# Editing a nanobody against a peptidase A4 family protein

Target, a peptidase A4 family protein from Alicyclobacillaceae: MADFLGFRNTCSSSNTYSATWIGIDGFTNHQLIQVGTAQNNVNGQPQYFAWWEVLPAPEVPLDTTQYPVVAGDQIEAKIAKQANGSWTITLNNQTQRWSFEQKEIDYLGPQTSVEWIEEAPTLNGELTTLADYGMVTFHSLLVNDQNPHLTPSEAGVLIQSGQWVSTPSTPSTRGDAFSVHYGDTPPSPPENPKNM

Starting nanobody: QVQLQESGGGLVQAGGSLRLSCAVSGSSISDADLDWYRQAPGKQRELVASLSVDGIATYADSVKGRFTITRDNAKNTVYLQMNSLKPEDTAVYYCHASYRRSPRPGDFDHYWGQGTQVTVSS

The two are predicted to dock like this:
């Protein structure tokens, strides 16, 4: 499970996009089940919403009246296979005080990777310009109810036009948290997840 | 431009067999992840069989042991061998290919065929 901080700061007049999500598969195979939030600036207006997706179907946005997302929100996300073989996606916004659950998802992926991602999404076949999301902290991370023990070698950096635009911290001492910062300067590792 | 064309559908009696073919043009299937989906009237499209670029096949529980997905890279064609057919297998069958665009997870181009009807009579 991961907490998302959402946008900290965006002040762009051009369209920019950010997606913060957790997922299973998609690295070594073409299956992907994922859930997260979007933090966009479109025509000068911020757009925040939660969503889930099982490729190749398009993303399913959550209704923003019922499931609002605001910058700085604390979100708990979970993707779980049930005993009957179906999948459930859960999102809890602890700040806005709502819960979402999608049950009975038919997913057949081989479960070969898990990931925690901050990215510029692709729209209409083209990579978008990354929104200035500030910083996002993924913490209290669990895989099969256990600490994943993240190492620095598992980190990735987003580069656009030859510049580092999204830079992760090293993992926390416990190996179950990291932060991602907009720009080329890595943030400090998050060592106190309850206050993040 | 990548295009997919299914063939081999038709009417078959329960217990019979069919082999569906999906010819791909515009790109090599050696680089693709390949799937067969089906859609029965009034139902959502469902994944039936998947063959990853590295050769791993997976199947829906309803077809395991009866259906086999294979490919022939030289003919640029993917196949679905369907044995022991049941009336419940009646559907339009769609070929799907995806091509990885970047190392980023989930970054694929997706292509669909037009579909071929399979009808299984009791």
């Amino acid at each position: 499970m991961a907490d998302f901080l959402g946008f900290r700061n965006t002040c762009s007049s051009s369209n920019t996009y950010s997606a913060t999500w957790i997922g299973i598969d998609g690295f070594t195979n073409h299956q992907l089940i994922q859930v997260g939030t979007a933090q966009n600036n479109v025509n000068g207006q911020p757009q925040y919403f939660a969503w889930w997706e099982v490729l190749p179907a398009p993303e399913v946005p959550l209704d923003t009246t019922q499931y609002p997302v605001v910058a700085g929100d604390q979100i708990e996300a979970k993707i779980a296979k049930q005993a009957n073989g179906s999948w459930t996606i859960t999102l809890n916004n602890q700040t806005q005080r709502w819960s979402f659950e999608q049950k009975e998802i038919d997913y057949l992926g081989p479960q070969t990777s898990v990931e925690w991602i901050e990215e510029a999404p692709t729209l209409n076949g083209e990579l978008t310009t990354l929104a200035d999301y500030g910083m996002v902290t993924f913490h209290s991370l669990l895989v099969n109810d256990q600490n994943p023990h993240l190492t620095p070698s598992e980190a990735g950096v987003l580069i656009q036009s030859g510049q580092w635009v999204s830079t992760p911290s090293t993992p926390s001492t416990r190996g179950d948290a990291f932060s991602v910062h907009y720009g080329d300067t890595p943030p400090s590792p998050p060592e106190n997840p309850k206050n993040m | 431009q990548v295009q997919l064309q299914e063939s081999g559908g038709g009417l078959v009696q329960a217990g019979g067999s069919l082999r569906l073919s999906c010819a791909v043009s515009g790109s090599s299937i050696s680089d693709a992840d390949l799937d067969w989906y089906r859609q029965a009237p009034g139902k959502q499209r469902e994944l039936v069989a998947s063959l990853s670029v590295d050769g791993i096949a997976t199947y829906a529980d309803s077809v395991k042991g009866r259906f086999t997905i294979t490919r022939d890279n030289a003919k640029n064609t993917v196949y679905l061998q369907m044995n022991s057919l049941k009336p419940e297998d009646t559907a339009v069958y769609y070929c799907h290919a995806s091509y990885r665009r970047s190392p980023r997870p989930g970054d694929f181009d997706h292509y669909w065929g037009q579909g071929t009807q399979v009808t299984v009579s009791s």

The site centers on the target's loop from Gly26 to His30, with nearby hydrophobic surfaces at Trp21, Pro56 and Leu108 and acidic side chains at Glu115 and Glu119. Numbering is sequential along each chain and follows no antibody scheme.

All structures are computed, and the effects on binding are estimates that no experiment has tested. Each mutant is made from and compared with the template, the best design so far.

## L51D and R100I

Binder Leu51 grazes target His30, while binder Arg100 hydrogen-bonds to the target backbone at Gly26 and Phe27. How do L51D and R100I fare together?

The mutant ranks lower and is dropped. Its placement is too uncertain to read contacts from. Isoleucine cannot make arginine's side-chain bonds, and aspartate may unsettle the nanobody's own packing, but neither edit is isolated.

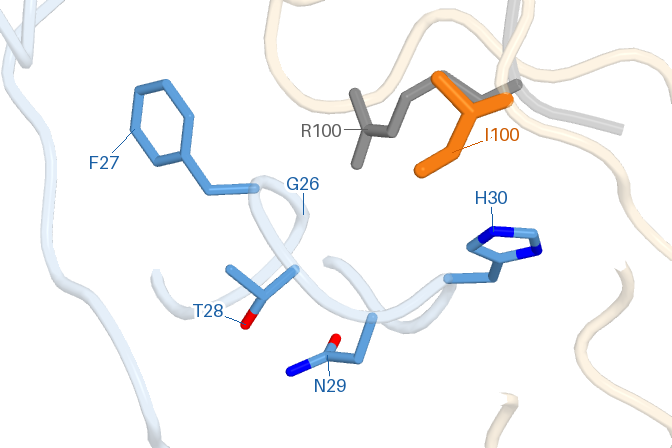
R100I near target Gly26, Phe27 and His30, with the old side chain gray, the new one orange and target residues blue. Only one of the repeated predictions is pictured each time, with dashes for its possible hydrogen bonds; the text counts only contacts that most of the models share.

## R104K and H110F

In CDR3, Arg104 forms a salt bridge with target Glu119 and a hydrogen bond to Thr122, and binder His110 rests on target Pro56. What follows from R104K and H110F?

Predicted binding is improved, and both edits enter the template. Lys104 keeps those interactions and adds a bond to the backbone of target Ala120. Phe110 covers target Leu55 as well as Pro56, and binder Asp107 gains a bond to target Thr122. Better polar pairing, wider hydrophobic contact or both may be responsible.

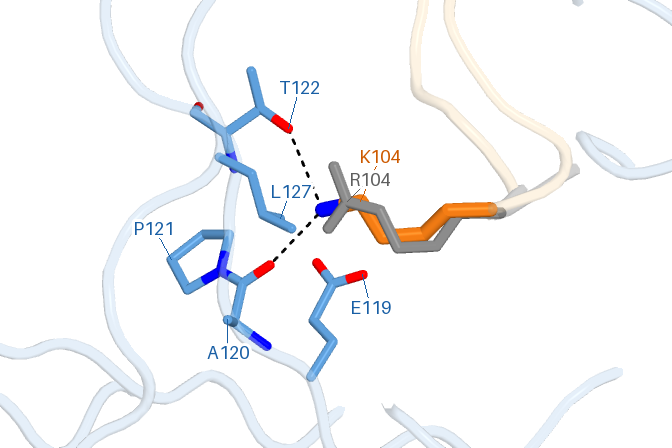
R104K beside target Glu119, Ala120 and Thr122.

## D35H and G106W

What happens with D35H and G106W, given that binder Asp35 hydrogen-bonds to target His30 and binder Gly106 pairs backbones with target Gly26?

Predicted binding is essentially unchanged, so the template stays. Trp106 settles among target Trp21, Gly26, Phe27, Leu32 and Ile117 and bonds to Glu115. His35 switches to target Gln31, and binder Ser50 loses its bond to target His30. A gain at one position may be offsetting a loss at the other.

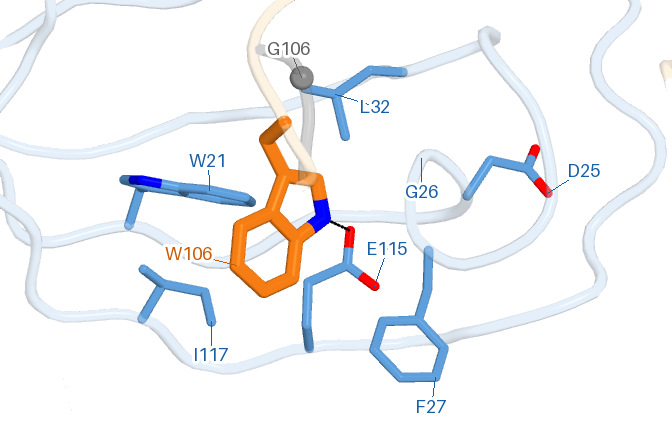
G106W among target Trp21, Phe27, Leu32, Glu115 and Ile117.

## K104I

Binder Lys104 pairs with target Glu119 and hydrogen-bonds to Ala120 and Thr122. What does K104I do?

It reduces predicted binding, and lysine is retained. Ile104 hardly reaches target Glu119, with the salt bridge and hydrogen bonds gone, and binder Asp107 loses its bond to target Thr122. Since arginine and lysine both engage this acidic spot, it appears to favor a long, positively charged donor.

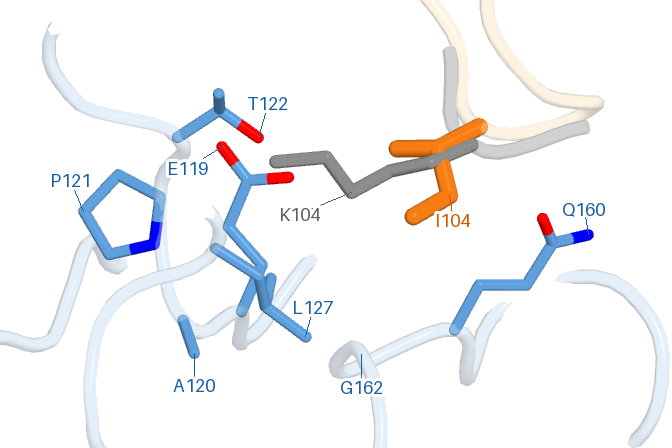
K104I near target Glu119, Ala120, Thr122 and Leu127.

## P105L and G106W

Binder Pro105 lies against target Trp21, Gly26, Phe27 and Ile117, while binder Gly106 offers a backbone bond to target Gly26. How does P105L with G106W compare?

This mutant ranks higher and becomes the template. Leu105 touches only target Phe27, while Trp106 takes over proline's hydrophobic pocket, reaches target Leu32, and bonds to Glu115 and the backbone of Asp25. Binder Asp33 gains bonds to target His30 as binder Asp35 and Ser50 lose theirs. Burying the indole ring plausibly helps, but G106W brings no net gain alongside D35H, so the credit belongs to the pair.

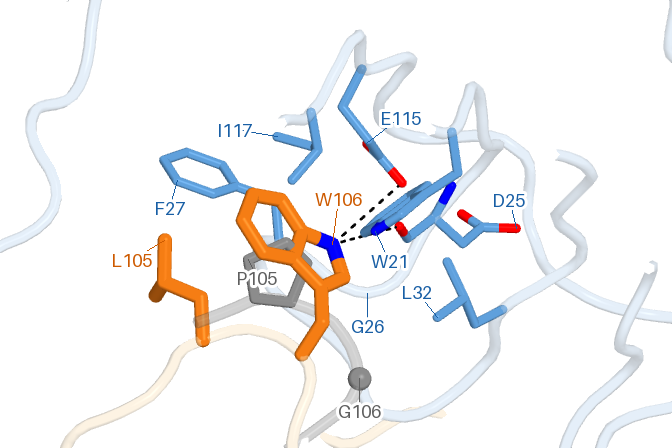
P105L and G106W with target Trp21, Asp25, Phe27, Leu32, Glu115 and Ile117.

## D31N and D107L

Binder Asp31 sits at the fringe of target His30, and binder Asp107 touches and hydrogen-bonds to target Thr122. Where do D31N and D107L leave the design?

It ranks far lower, and neither edit is kept. No reliable binding arrangement emerges. Leucine cannot accept a side-chain hydrogen bond from threonine, which suggests one cause, although both edits also remove a negative charge.

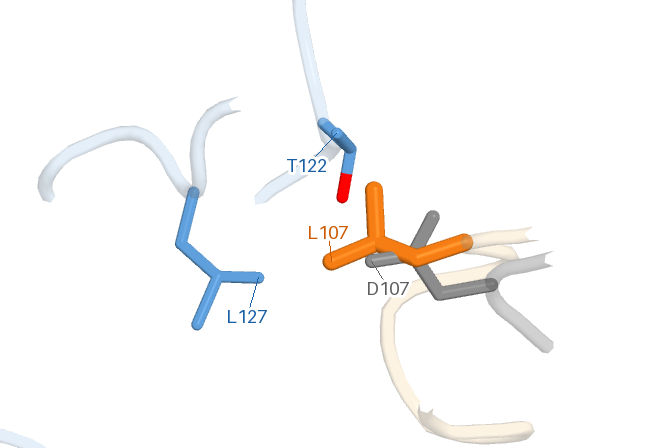
D107L near target Thr122 and Leu127, with the mutant laid onto the template's pose.

## T58L

In CDR2, Thr58 contacts target Leu108 and hydrogen-bonds to its backbone. What is the effect of T58L?

Predicted binding is reduced, so threonine stays. Leu58 lies against target Gly109 and Pro110 instead, and binder Asp33 loses part of its hold on the target stretch from Asn29 to Gln31. The new packing apparently does not repay the loss of the hydroxyl's bond.

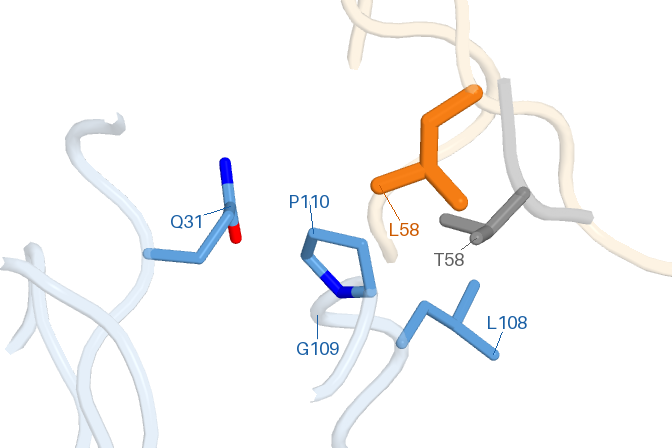
T58L beside target Leu108, Gly109 and Pro110.

## S52T

Binder Ser52 only brushes target Asn29 and Pro110. What comes of adding a methyl group through S52T?

Predicted binding is greatly improved, and the edit is carried forward. Thr52 now fits against both target residues, although binder Ser50 loses a bond to target Gln31 and binder Arg100 leaves target His30. The methyl probably fills a small gap between the target's loops, and the branched side chain may also steady CDR2.

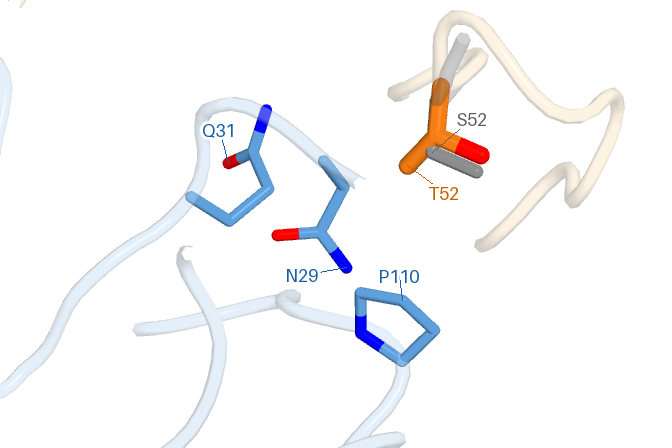
S52T with target Asn29, Gln31 and Pro110.

## D33N

Binder Asp33 touches target Asn29 and hydrogen-bonds to His30 and Gln31. How does D33N, which keeps the shape but removes the charge, turn out?

The mutant ranks far lower and is discarded. Asn33 still touches target His30 and bonds to its backbone, but the rest of the network disappears. Replacing an acceptor oxygen with a donor nitrogen probably mismatches a site suited to a carboxylate.

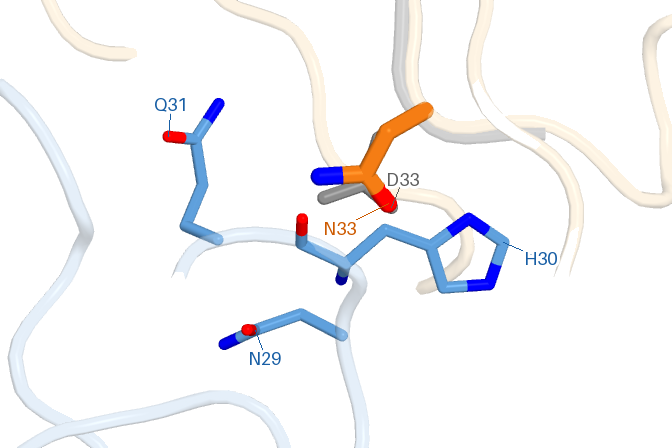
D33N beside target Asn29, His30 and Gln31.

## Y99R

What does Y99R change, when binder Tyr99 makes only glancing contact with target His30?

Predicted binding is reduced, and tyrosine remains. Arg99 is just as peripheral. Elsewhere, binder Val53 loses contact with target His30, and binder Glu46 approaches the like-charged target Asp106. The contacts at position 99 itself do not explain the result.

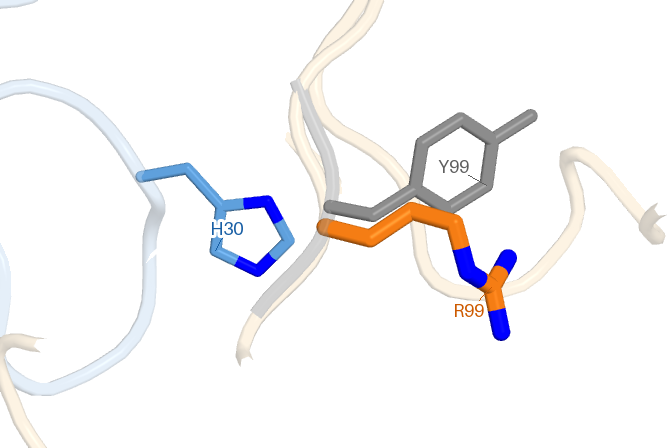
Y99R near target His30.

## T52A

Binder Thr52 nestles against target Asn29 and Pro110. How does the design respond to T52A?

It ranks far lower, so the template holds. Ala52 scarcely reaches target Asn29 and no longer meets Pro110. With serine and alanine both well behind threonine, the likely preference is for enough branched bulk to span this gap.

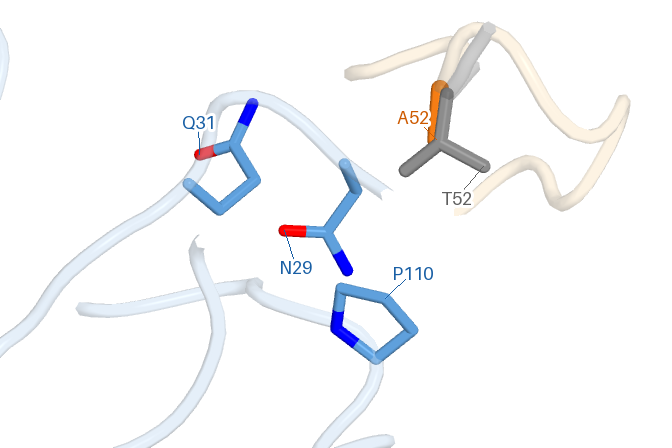
T52A with target Asn29, Gln31 and Pro110.

## I56R and Y99N

Binder Ile56 leans on target Pro110, and binder Tyr99 skims target His30. What do I56R and Y99N produce?

Predicted binding is sharply reduced, and both edits are left behind. The mutant cannot be placed on the target with confidence. Arginine may suit the nonpolar proline ring poorly, but the loss of tyrosine could also contribute.

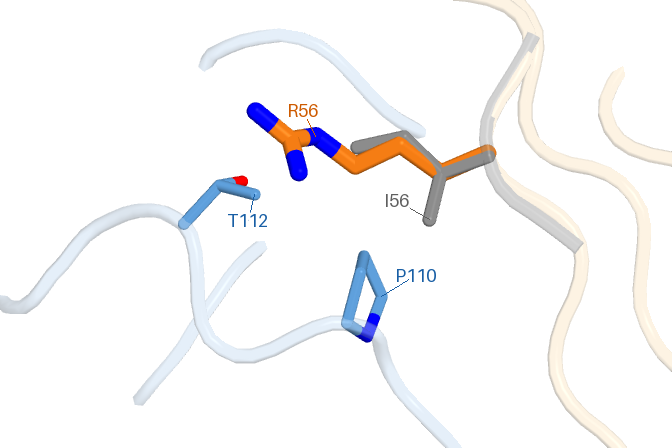
I56R near target Pro110 and Thr112.

## D31V and D107N

With binder Asp31 at the edge of target His30 and binder Asp107 bonded to target Thr122, how do D31V and D107N perform?

The pair ranks lower and is not adopted. Val31 stays peripheral, while Asn107 touches target Thr122 without the hydrogen bond. Binder Trp106 also loses its bonds to target Asp25 and Glu115. Aspartate at 107 may help position the CDR3 tip, though D31V cannot be excluded as a cause.

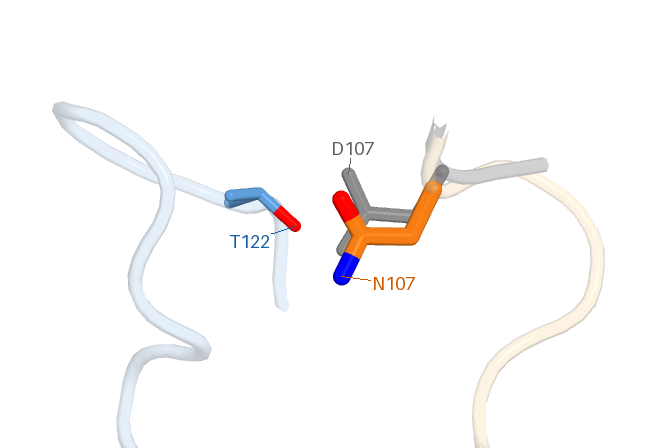
D107N beside target Thr122.

## L105W

Binder Leu105 rests against target Phe27. What happens when L105W puts an aromatic ring there?

Predicted binding is reduced, and leucine stays. Trp105 keeps the contact and adds a bond to the backbone of target Phe27, but binder Trp106 loses touch with target Leu32 and its bonds to Asp25 and Glu115. A bulky neighbor seems to disturb its seating in the pocket.

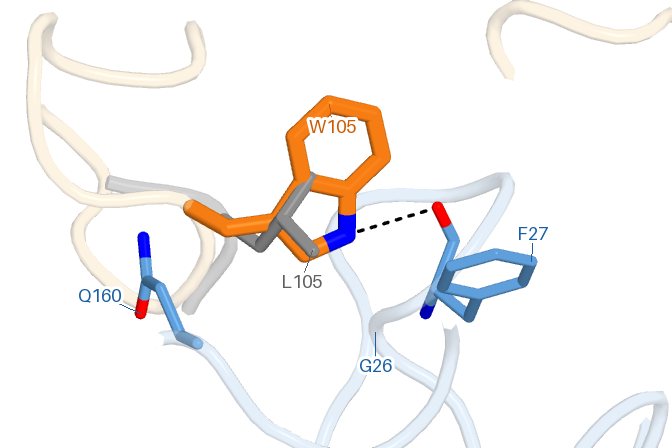
L105W near target Gly26, Phe27 and Gln160.

## D54W and F110Y

Binder Asp54 hydrogen-bonds to target Thr28, and binder Phe110 covers target Leu55 and Pro56. Where does a mutant with D54W and F110Y rank?

It ranks far lower than the template, which is retained. The modeled complex is too uncertain to interpret. Tryptophan might crowd a small polar contact, or tyrosine's hydroxyl might sit badly on a hydrophobic patch; this mutant cannot separate the two.

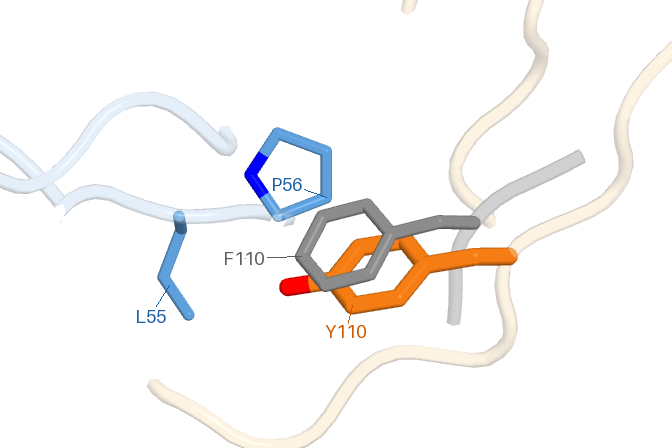
F110Y beside target Leu55 and Pro56.

## I56K and Y99W

What results from I56K and Y99W, where binder Ile56 meets target Pro110 and binder Tyr99 lies just within reach of target His30?

Predicted binding is reduced, and neither edit goes forward. Lys56 touches target Pro110 and Thr112, while Trp99 remains marginal. The contacts offer no clear explanation. Flexible, charged lysine may be a poorer partner for proline, or Tyr99 may support CDR3's shape.

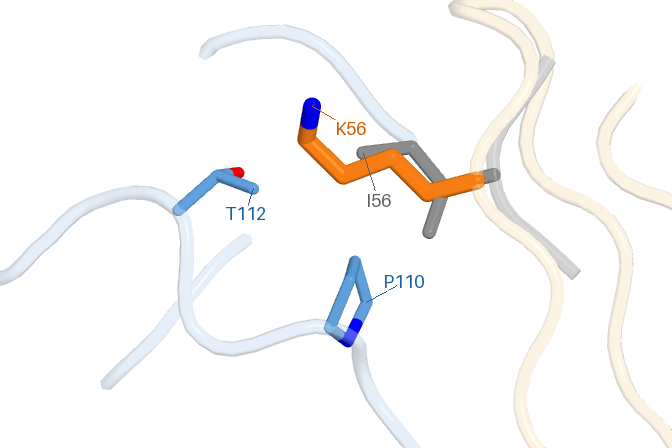
I56K near target Pro110 and Thr112.

## D31G and R100S

Binder Asp31 grazes target His30, and binder Arg100 bonds to the backbone of target Gly26 and Phe27. What does shortening both through D31G and R100S do?

Predicted binding is about unchanged, and the template stays. Both new residues only skim target His30, and arginine's bonds vanish. Those bonds therefore seem dispensable, unless glycine compensates, and their loss is a doubtful explanation for the earlier result with L51D and R100I.

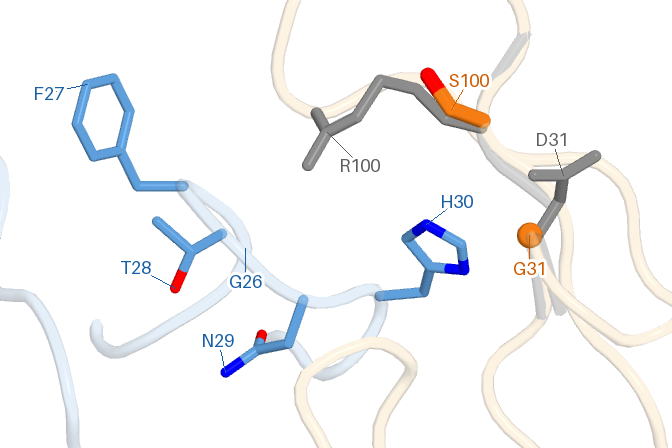
R100S and D31G along the target loop from Gly26 to His30.

## The final design

The best design overall combines S52T, R104K, P105L, G106W and H110F. It ranks far higher than the starting nanobody, and its interface is predicted with moderate confidence.

Final nanobody: QVQLQESGGGLVQAGGSLRLSCAVSGSSISDADLDWYRQAPGKQRELVASLTVDGIATYADSVKGRFTITRDNAKNTVYLQMNSLKPEDTAVYYCHASYRRSPKLWDFDFYWGQGTQVTVSS

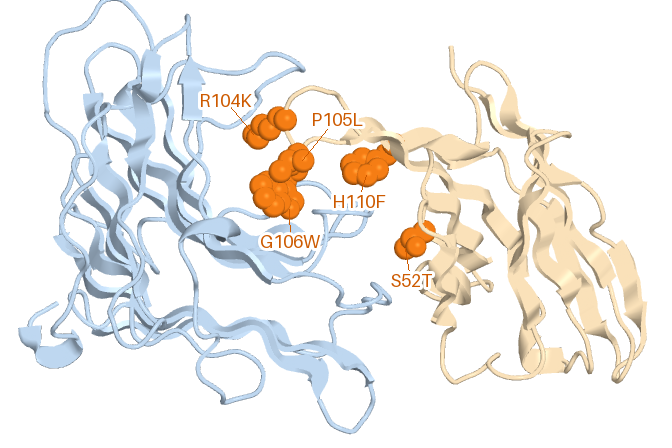
The final complex, with the target pale blue, the binder pale orange and side chains that differ from the start as orange spheres.

## What this target wants from a binder

The predictions favor a close fit around the target's Asn29 to Gln31 stretch. The clearest preferences are a carboxylate at binder position 33 and a small, branched threonine at 52, between target Asn29 and Pro110. Single edits also support a hydroxyl at binder 58 for the backbone of target Leu108, and a positive charge at binder 104 for target Glu119.

Paired edits give less direct support for binder Trp106 in the pocket around target Trp21, and for binder Phe110 over target Leu55 and Pro56. They also suggest keeping the binder's Asp54 and Asp107 as acceptors for target threonines, and its nonpolar Ile56 against target Pro110.

The models argue against neutralizing binder Asp33, shrinking Thr52, replacing the polar contacts at 58 and 104 with hydrocarbons, or placing another tryptophan at 105 beside Trp106. Sparse contact is no guarantee of freedom either: every mutant that replaces binder Tyr99 ranks lower, although that residue hardly meets the target.